# A nanobody against a DUF4219 domain-containing protein

The binder covers a surface of helices and loops on a DUF4219 domain-containing protein from Pisolithus microcarpus 441. Several aspartates lie there, among histidine, tryptophan and small nonpolar side chains. All structures and binding effects described here are predicted, not measured.

Target sequence: MSSDQTPHIKPLNGTNYSTWSEEMKALLHSKGLWRLVSGTEAHPTAAGDDQDKWDAKADKAAGEIMLALEADQRVHIRTVQDDPVAAWNALATLYVQQRPGARFAAYDEFFSIRK

Starting nanobody: QVQLQESGGGLVQAGGSLTLSCAVSGLSLSSGKMGWFRQAPGKEREFVAAINLEFNVKYYTDSVKGRFTISRDNAKNTVFLQMNSLKPEDTAVYYCAAPRESDSGYYGRVSRYDYWGQGTQVTVSS

Predicted starting complex, target first:
Amino acid sequence: MSSDQTPHIKPLNGTNYSTWSEEMKALLHSKGLWRLVSGTEAHPTAAGDDQDKWDAKADKAAGEIMLALEADQRVHIRTVQDDPVAAWNALATLYVQQRPGARFAAYDEFFSIRK
Amino acid sequence: QVQLQESGGGLVQAGGSLTLSCAVSGLSLSSGKMGWFRQAPGKEREFVAAINLEFNVKYYTDSVKGRFTISRDNAKNTVFLQMNSLKPEDTAVYYCAAPRESDSGYYGRVSRYDYWGQGTQVTVSS
């Protein structure tokens, strides 16, 4: 029943993050939202229309991420559920850092331009 | 009551560096978010950088990405903005800001921040 609205994405259930993240990235990309979620498309600093368009994409992306989680997973992004950049990073930190190599890779990605 | 106080501004030559500090009282830096904004003469206040304190997620406007770094020191209840490779275009009054309550939303809109510091002047000479 729940899958007929999102036929290609099995909801995140705590054990399927690797597959979920690949499929979710593909979904977000197909909707023109991945650049925003990945942080590549920064929030505009000026002009009301550009900010409003970005905000609308952010709201859509946040909704897509939330609806792609099983109910017990939504607690992990409760404090950031309307911030799709932070929500994505919260899930990545939770699940990528469960493996030694994954923690190193996630750390390297976050610090590649800031440190 | 929440108070934010910026410091560390000043005059610097293009290509130089400054570190801005935002001392926070009345809020814990263990959760929530903090932002840096700037206002040049004749312009509106604009987003520079933000940090989600719970997940340590950092955001930057495109013009400062790779040059500015936001960070925090929870023991000193202080947020920092490290500014490298400064350009004359970075000249502005810099403000730190925080929301009134835990806000689950995105980071770059001025109206999402309820508490503001008095500002610190950064002037970059060519």

Numbering is sequential along each chain, rather than by an antibody scheme. Initially, the binder's CDR2 meets the target from Thr79 to Ala90, while CDR3 reaches target His43, Asp52, Trp54, Asp55, Asp82 and Asp83. Each step modifies the running best and is compared with it.

## 1. Position 106

Changing tyrosine 106 to arginine in CDR3 ranks better and is carried forward. Tyrosine rested against target Trp54, Asp55 and Ala58. Arginine forms salt bridges with target Asp55 and Asp59 and hydrogen-bonds to the backbones of Asp55 and Asp82, plausibly a good match for this acidic patch. Binder Gly108 gains a hydrogen bond to target Gln51, while binder Ser104 loses several contacts.

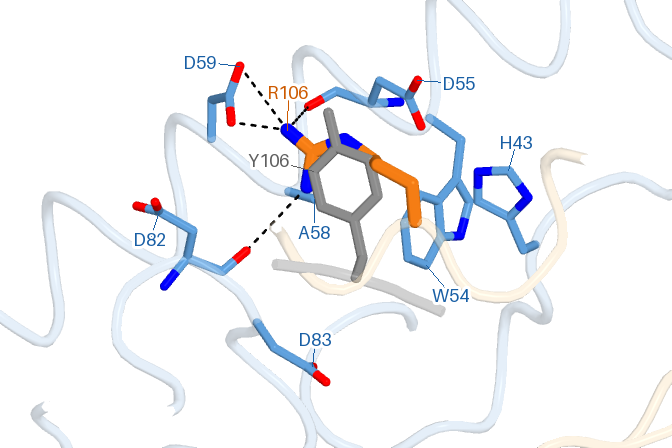
Tyrosine 106 (gray) to arginine (orange), with target Trp54, Asp55, Asp59 and Asp82 in blue. Dashes in these pictures mark polar contacts in a single prediction; the description keeps to bonds found in a majority of the models.

## 2. Positions 101 and 112

Together, glutamate 101 to aspartate and arginine 112 to lysine rank better, and both join the running best. Neither CDR3 position touches the target steadily, before or after, and binder Asp103 now sits near the like charge of target Asp83. The contacts do not explain the gain, and neither change can be credited alone.

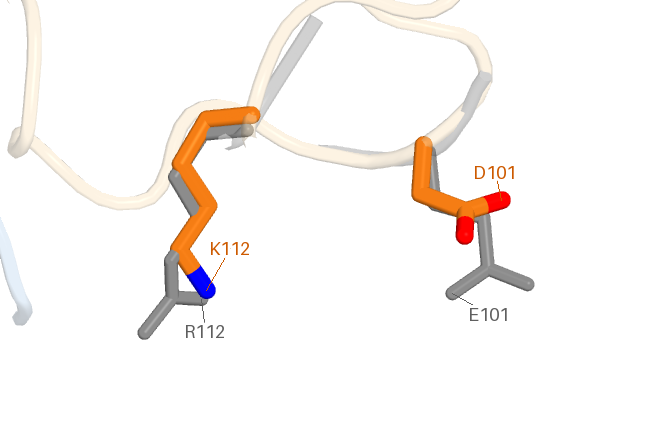
Glutamate 101 to aspartate and arginine 112 to lysine, with no target residue close enough to draw.

## 3. Position 107

Tyrosine 107 to serine, in CDR3, ranks far worse. The tyrosine lies against target His43 and Trp54 and hydrogen-bonds to the His43 backbone. With serine, no reliable binding arrangement emerges, probably because so short a side chain cannot fill that space.

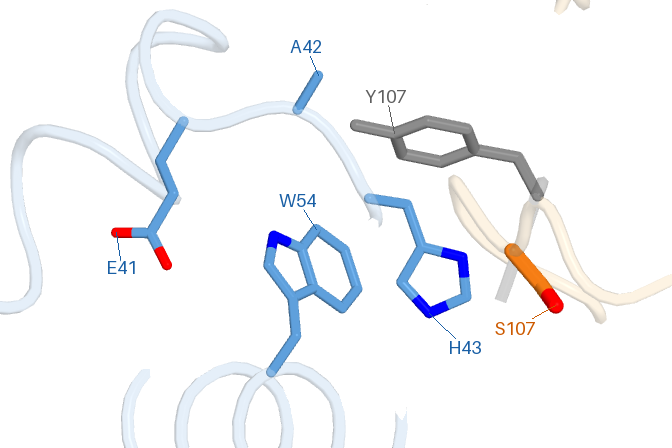
Tyrosine 107 to serine, overlaid on the earlier pose near target His43 and Trp54.

## 4. Position 59

With tyrosine 59 to lysine in CDR2, the design ranks far worse. Tyrosine hydrogen-bonds to target Asp83 and covers Val85, whereas the lysine variant cannot be placed with confidence. A positive charge apparently does not replace the ring and hydroxyl, even beside an aspartate.

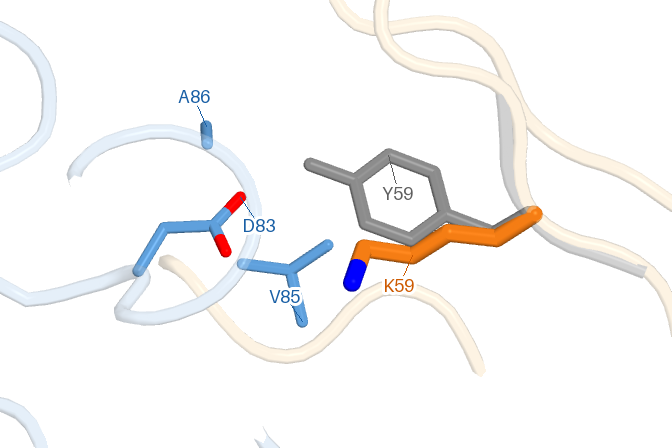
Tyrosine 59 to lysine, overlaid on the earlier pose near target Asp83 and Val85.

## 5. Position 108

Glycine 108 to aspartate ranks far worse. This CDR3 glycine hydrogen-bonds through its backbone to target His43 and Gln51, and the variant's placement is uncertain. A side chain may crowd this close approach or disfavor the loop's shape.

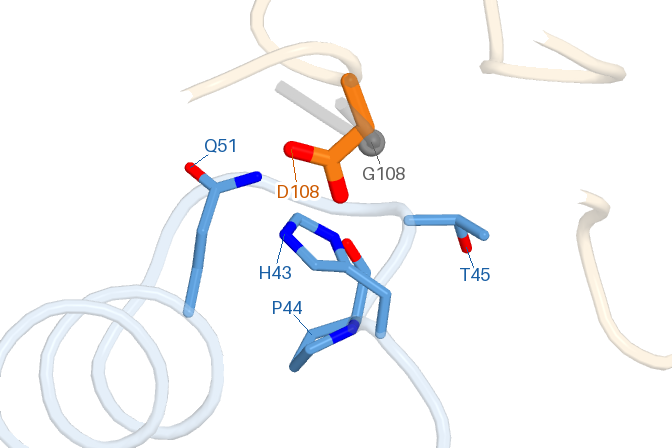
Glycine 108 to aspartate, near target His43 and Gln51.

## 6. Position 56

Asparagine 56 to aspartate ranks about the same and is not kept. Neither residue at this CDR2 position makes lasting contact with the target, which may be why the added charge is tolerated.

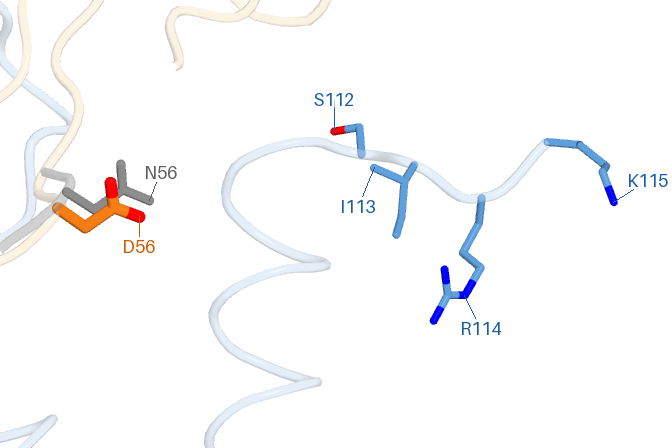
Asparagine 56 to aspartate, with target Ser112 through Lys115.

## 7. Position 107

The design with tyrosine 107 to leucine ranks far worse. Leucine only grazes target His43 and Asp83, giving up the packing against Trp54 and the hydrogen bond to His43. Binder Arg106 also loses its bond to target Asp82. Hydrophobic bulk alone seems insufficient here.

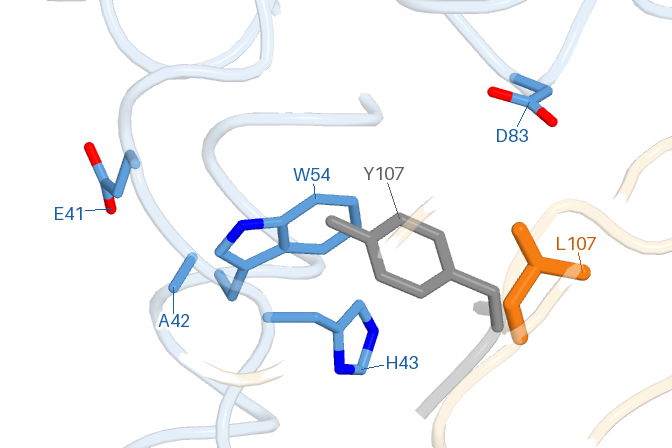
Tyrosine 107 to leucine, near target His43, Trp54 and Asp83.

## 8. Positions 55 and 108

Combining phenylalanine 55 to isoleucine with glycine 108 to glutamate ranks far worse. The CDR2 phenylalanine rests on target Val80 and Ala90, and the glycine bonds to His43 and Gln51, but the variant has no dependable fit. Either change could be responsible, though the glutamate echoes step 5.

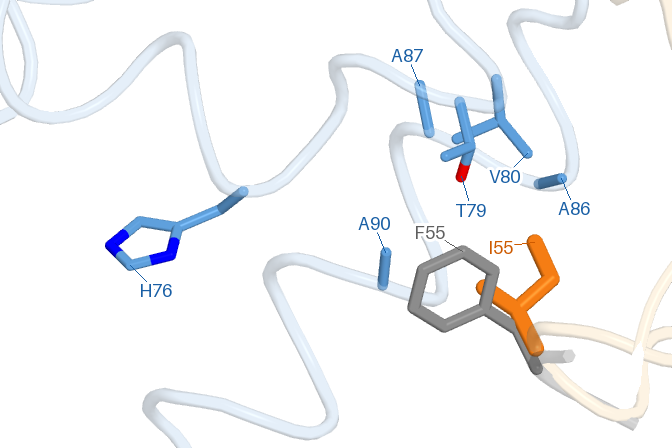
Phenylalanine 55 to isoleucine, overlaid on the earlier pose near target Val80 and Ala90.

## 9. Positions 104 and 108

Serine 104 to asparagine plus glycine 108 to serine, both in CDR3, ranks far worse. Ser104 only brushed target Asp82 and Asp83, while asparagine hydrogen-bonds to the Thr79 backbone. Ser108 keeps bonds to target His43 and Gln51 and adds contacts with Pro44 and Thr45. These richer contacts do not explain the drop, although loop strain might.

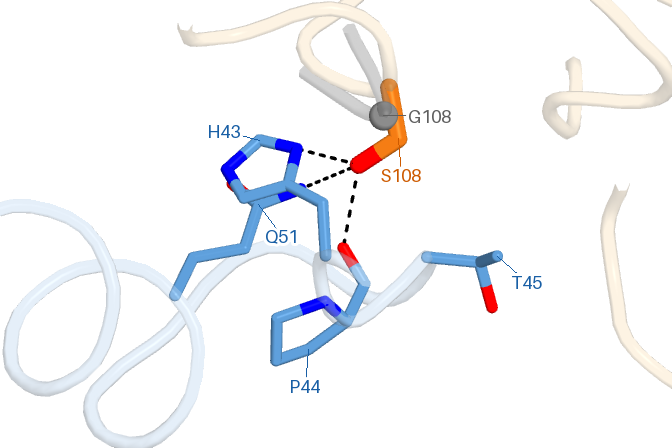
Glycine 108 to serine, beside target His43, Pro44, Thr45 and Gln51.

## 10. Position 106

Reverting arginine 106 to tyrosine leaves the ranking essentially unchanged, and arginine stays. The salt bridges go, but tyrosine lies against target Asp55 and Asp59 and hydrogen-bonds to Asp59. Binder Gly105 gains a backbone bond to target Asp82. With step 2's changes present, either residue appears to serve, so the salt bridges are probably dispensable.

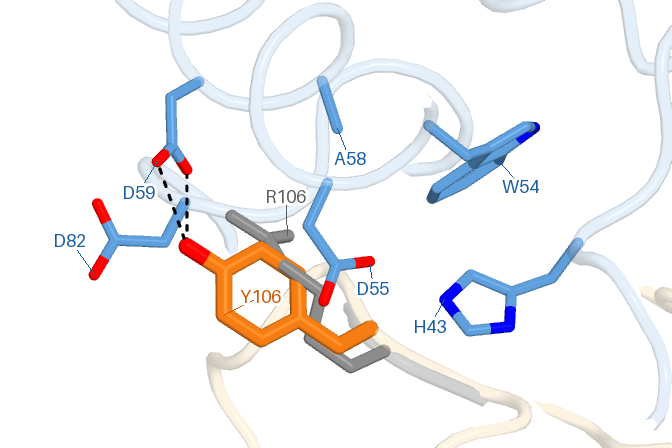
Arginine 106 to tyrosine, beside target Asp55, Asp59 and Asp82.

## 11. Positions 56 and 105

Asparagine 56 to aspartate together with glycine 105 to arginine ranks far worse. Position 56 still lacks steady contact. Gly105, in CDR3, lightly touched target Trp54, Asp82 and Asp83. Arginine forms a salt bridge with target Asp59 and leans on Asp82, but binder Gly108 loses its bond to target His43. Since Asp56 alone was neutral, the arginine is the likelier cause, perhaps by displacing the loop.

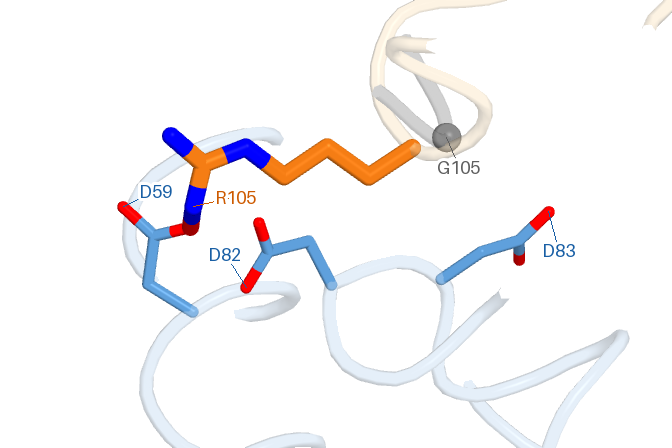
Glycine 105 to arginine, near target Asp59, Asp82 and Asp83.

## 12. Position 54

Changing glutamate 54 to asparagine in CDR2 ranks far worse. Glutamate both hydrogen-bonds to and presses against target Thr79, which asparagine scarcely reaches. The longer side chain, its charge, or both seem to matter.

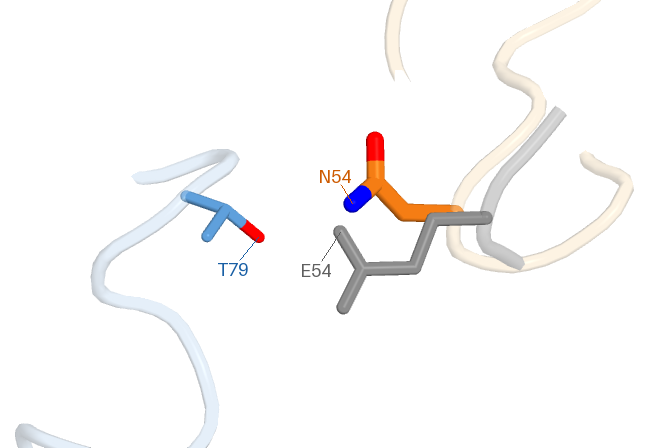
Glutamate 54 to asparagine, beside target Thr79.

## 13. Positions 55 and 107

Phenylalanine 55 to tyrosine, paired with tyrosine 107 to phenylalanine, ranks far worse. Both rings keep their target partners. Tyr55 adds a hydrogen bond to the target's His76 backbone, while Phe107 lacks the one to His43. Binder Glu54 also loses its packing against target Thr79. Hydroxyl placement appears important, but this pair cannot separate the two effects.

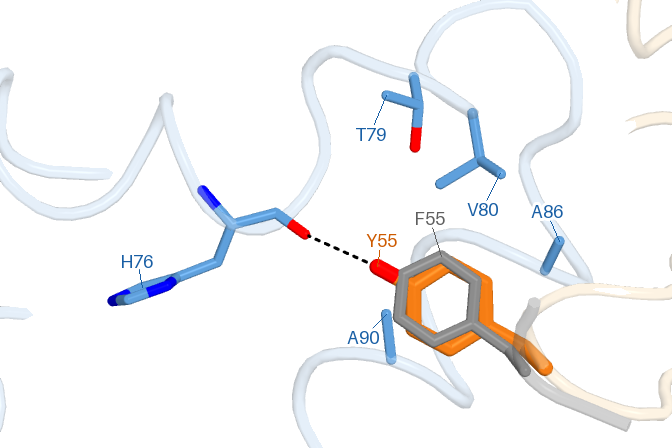
Phenylalanine 55 to tyrosine, near target His76, Val80 and Ala90.

## 14. Positions 52 and 105

The pair asparagine 52 to aspartate and glycine 105 to aspartate ranks far worse. Both original residues touched the target only lightly. Now the binder's CDR2 Asp52 approaches target Asp83, and binder Asp105 approaches target Asp59 and Asp82, so repulsion is plausible. Binder Gly108 also loses its bonds to target His43 and Gln51.

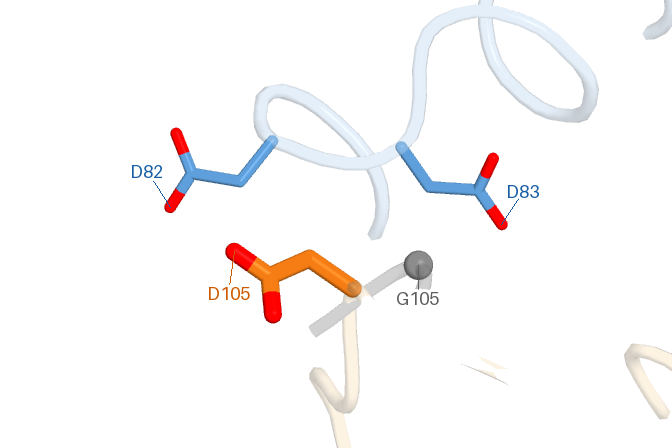
Glycine 105 to aspartate, beside target Asp82 and Asp83.

## 15. Position 108

With glycine 108 to isoleucine, the design ranks far worse. No convincing complex replaces the one in which glycine bonds to target His43 and Gln51. Because isoleucine is uncharged, space or backbone shape looks like the constraint.

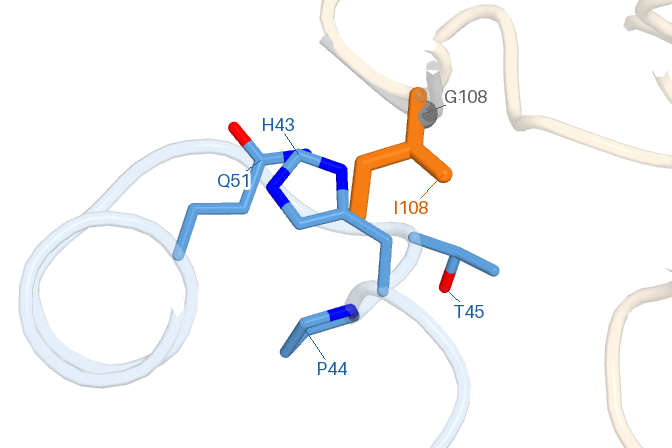
Glycine 108 to isoleucine, overlaid on the earlier pose near target His43 and Gln51.

## 16. Positions 104 and 108

Serine 104 to phenylalanine with glycine 108 to asparagine ranks far worse. The serine skimmed target Asp82 and Asp83 and the glycine bonded to His43 and Gln51, while the variant's position is unresolved. This fits a need for glycine at 108, though the bulky phenylalanine may contribute.

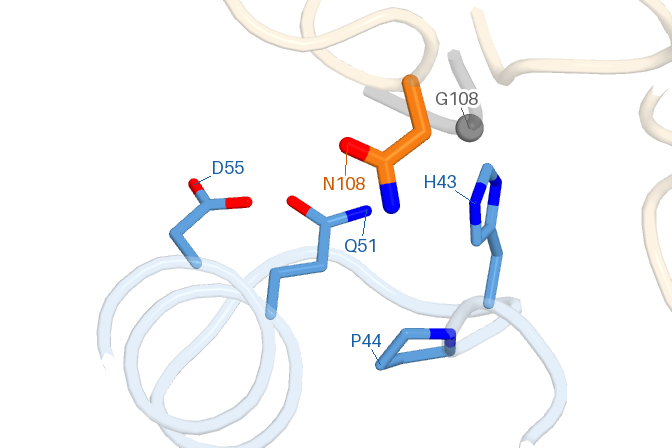
Glycine 108 to asparagine, near target His43, Gln51 and Asp55.

## 17. Positions 105 and 109

Glycine 105 to aspartate alongside arginine 109 to glutamate ranks far worse. Arg109, in CDR3, lies against target Gln51 and forms salt bridges with Asp52 and Asp55, while Gly105 sits near target Asp82 and Asp83. The variant yields no trustworthy arrangement, plausibly because both changes bring negative charge to an acidic surface.

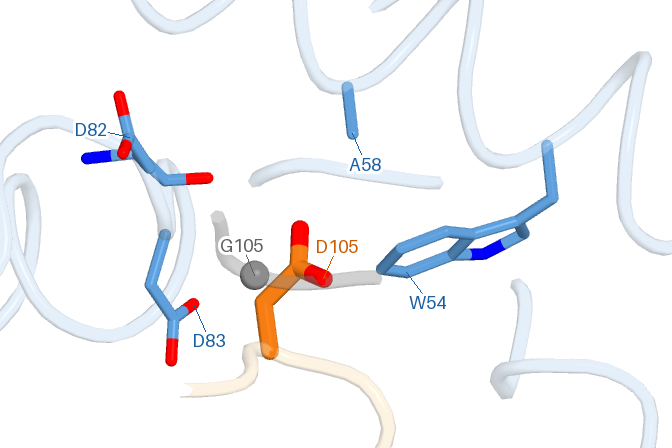
Glycine 105 to aspartate, near target Trp54, Asp82 and Asp83.

## 18. Position 55

On its own, phenylalanine 55 to tyrosine ranks worse. The ring stays on target Val80 and Ala90, and the hydroxyl adds hydrogen bonds to Thr79 and the His76 backbone. These may not repay the cost of taking a polar group out of water. The drop is smaller than in step 13, suggesting that removing binder Tyr107's hydroxyl also hurt there.

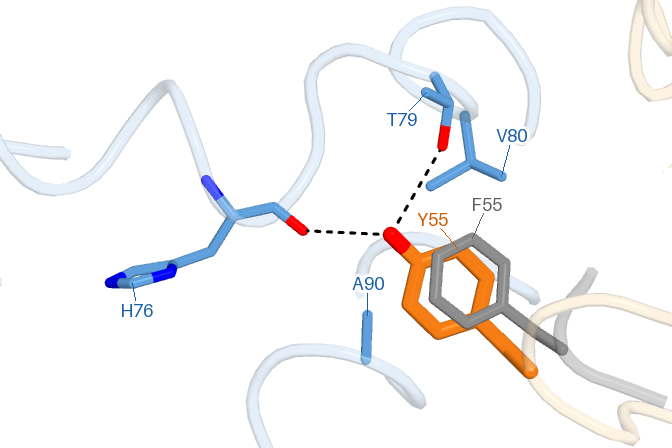
Phenylalanine 55 to tyrosine, beside target His76, Thr79, Val80 and Ala90.

## What the predictions favor

The best design comes from step 2 and carries tyrosine 106 to arginine, glutamate 101 to aspartate and arginine 112 to lysine. It ranks far better than the start, with a confidently predicted interface.

Final nanobody: QVQLQESGGGLVQAGGSLTLSCAVSGLSLSSGKMGWFRQAPGKEREFVAAINLEFNVKYYTDSVKGRFTISRDNAKNTVFLQMNSLKPEDTAVYYCAAPRDSDSGRYGRVSKYDYWGQGTQVTVSS

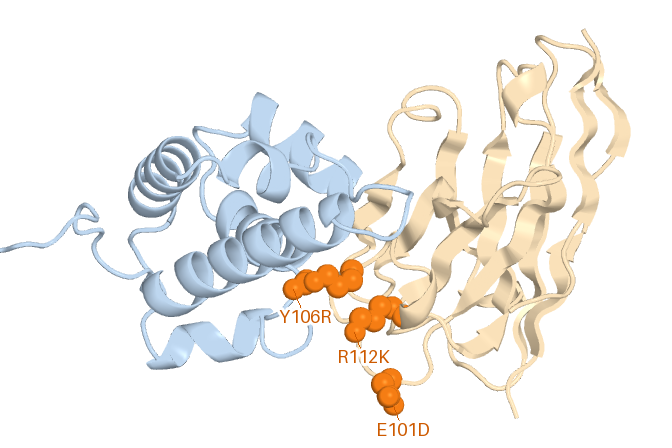
The final complex, with the target pale blue, the binder pale orange and the changed side chains as orange spheres.

In the binder's CDR2, the predictions favor glutamate at 54 reaching target Thr79, phenylalanine at 55 on Val80 and Ala90, and tyrosine at 59 spanning Asp83 and Val85. Binder Val57 covers target Ala86 and Asn89 but is untested.

In CDR3, they favor tyrosine at 107 against target His43 and Trp54, and glycine at 108 close to His43 and Gln51. Position 106 accepts arginine or tyrosine facing target Asp55 and Asp59. Binder Arg109 complements target Asp52 and Asp55, and small residues seem preferable at 104 and 105, though these three positions change only in combinations. Aspartate 101 and lysine 112 are favored as a pair, without steady target contact.

The predictions argue against replacing the binder's CDR3 glycines, removing its interface aromatic rings at 55, 59 and 107, or adding acidic side chains beside the target's aspartates. Extra hydrogen bonds or salt bridges do not by themselves improve predicted binding.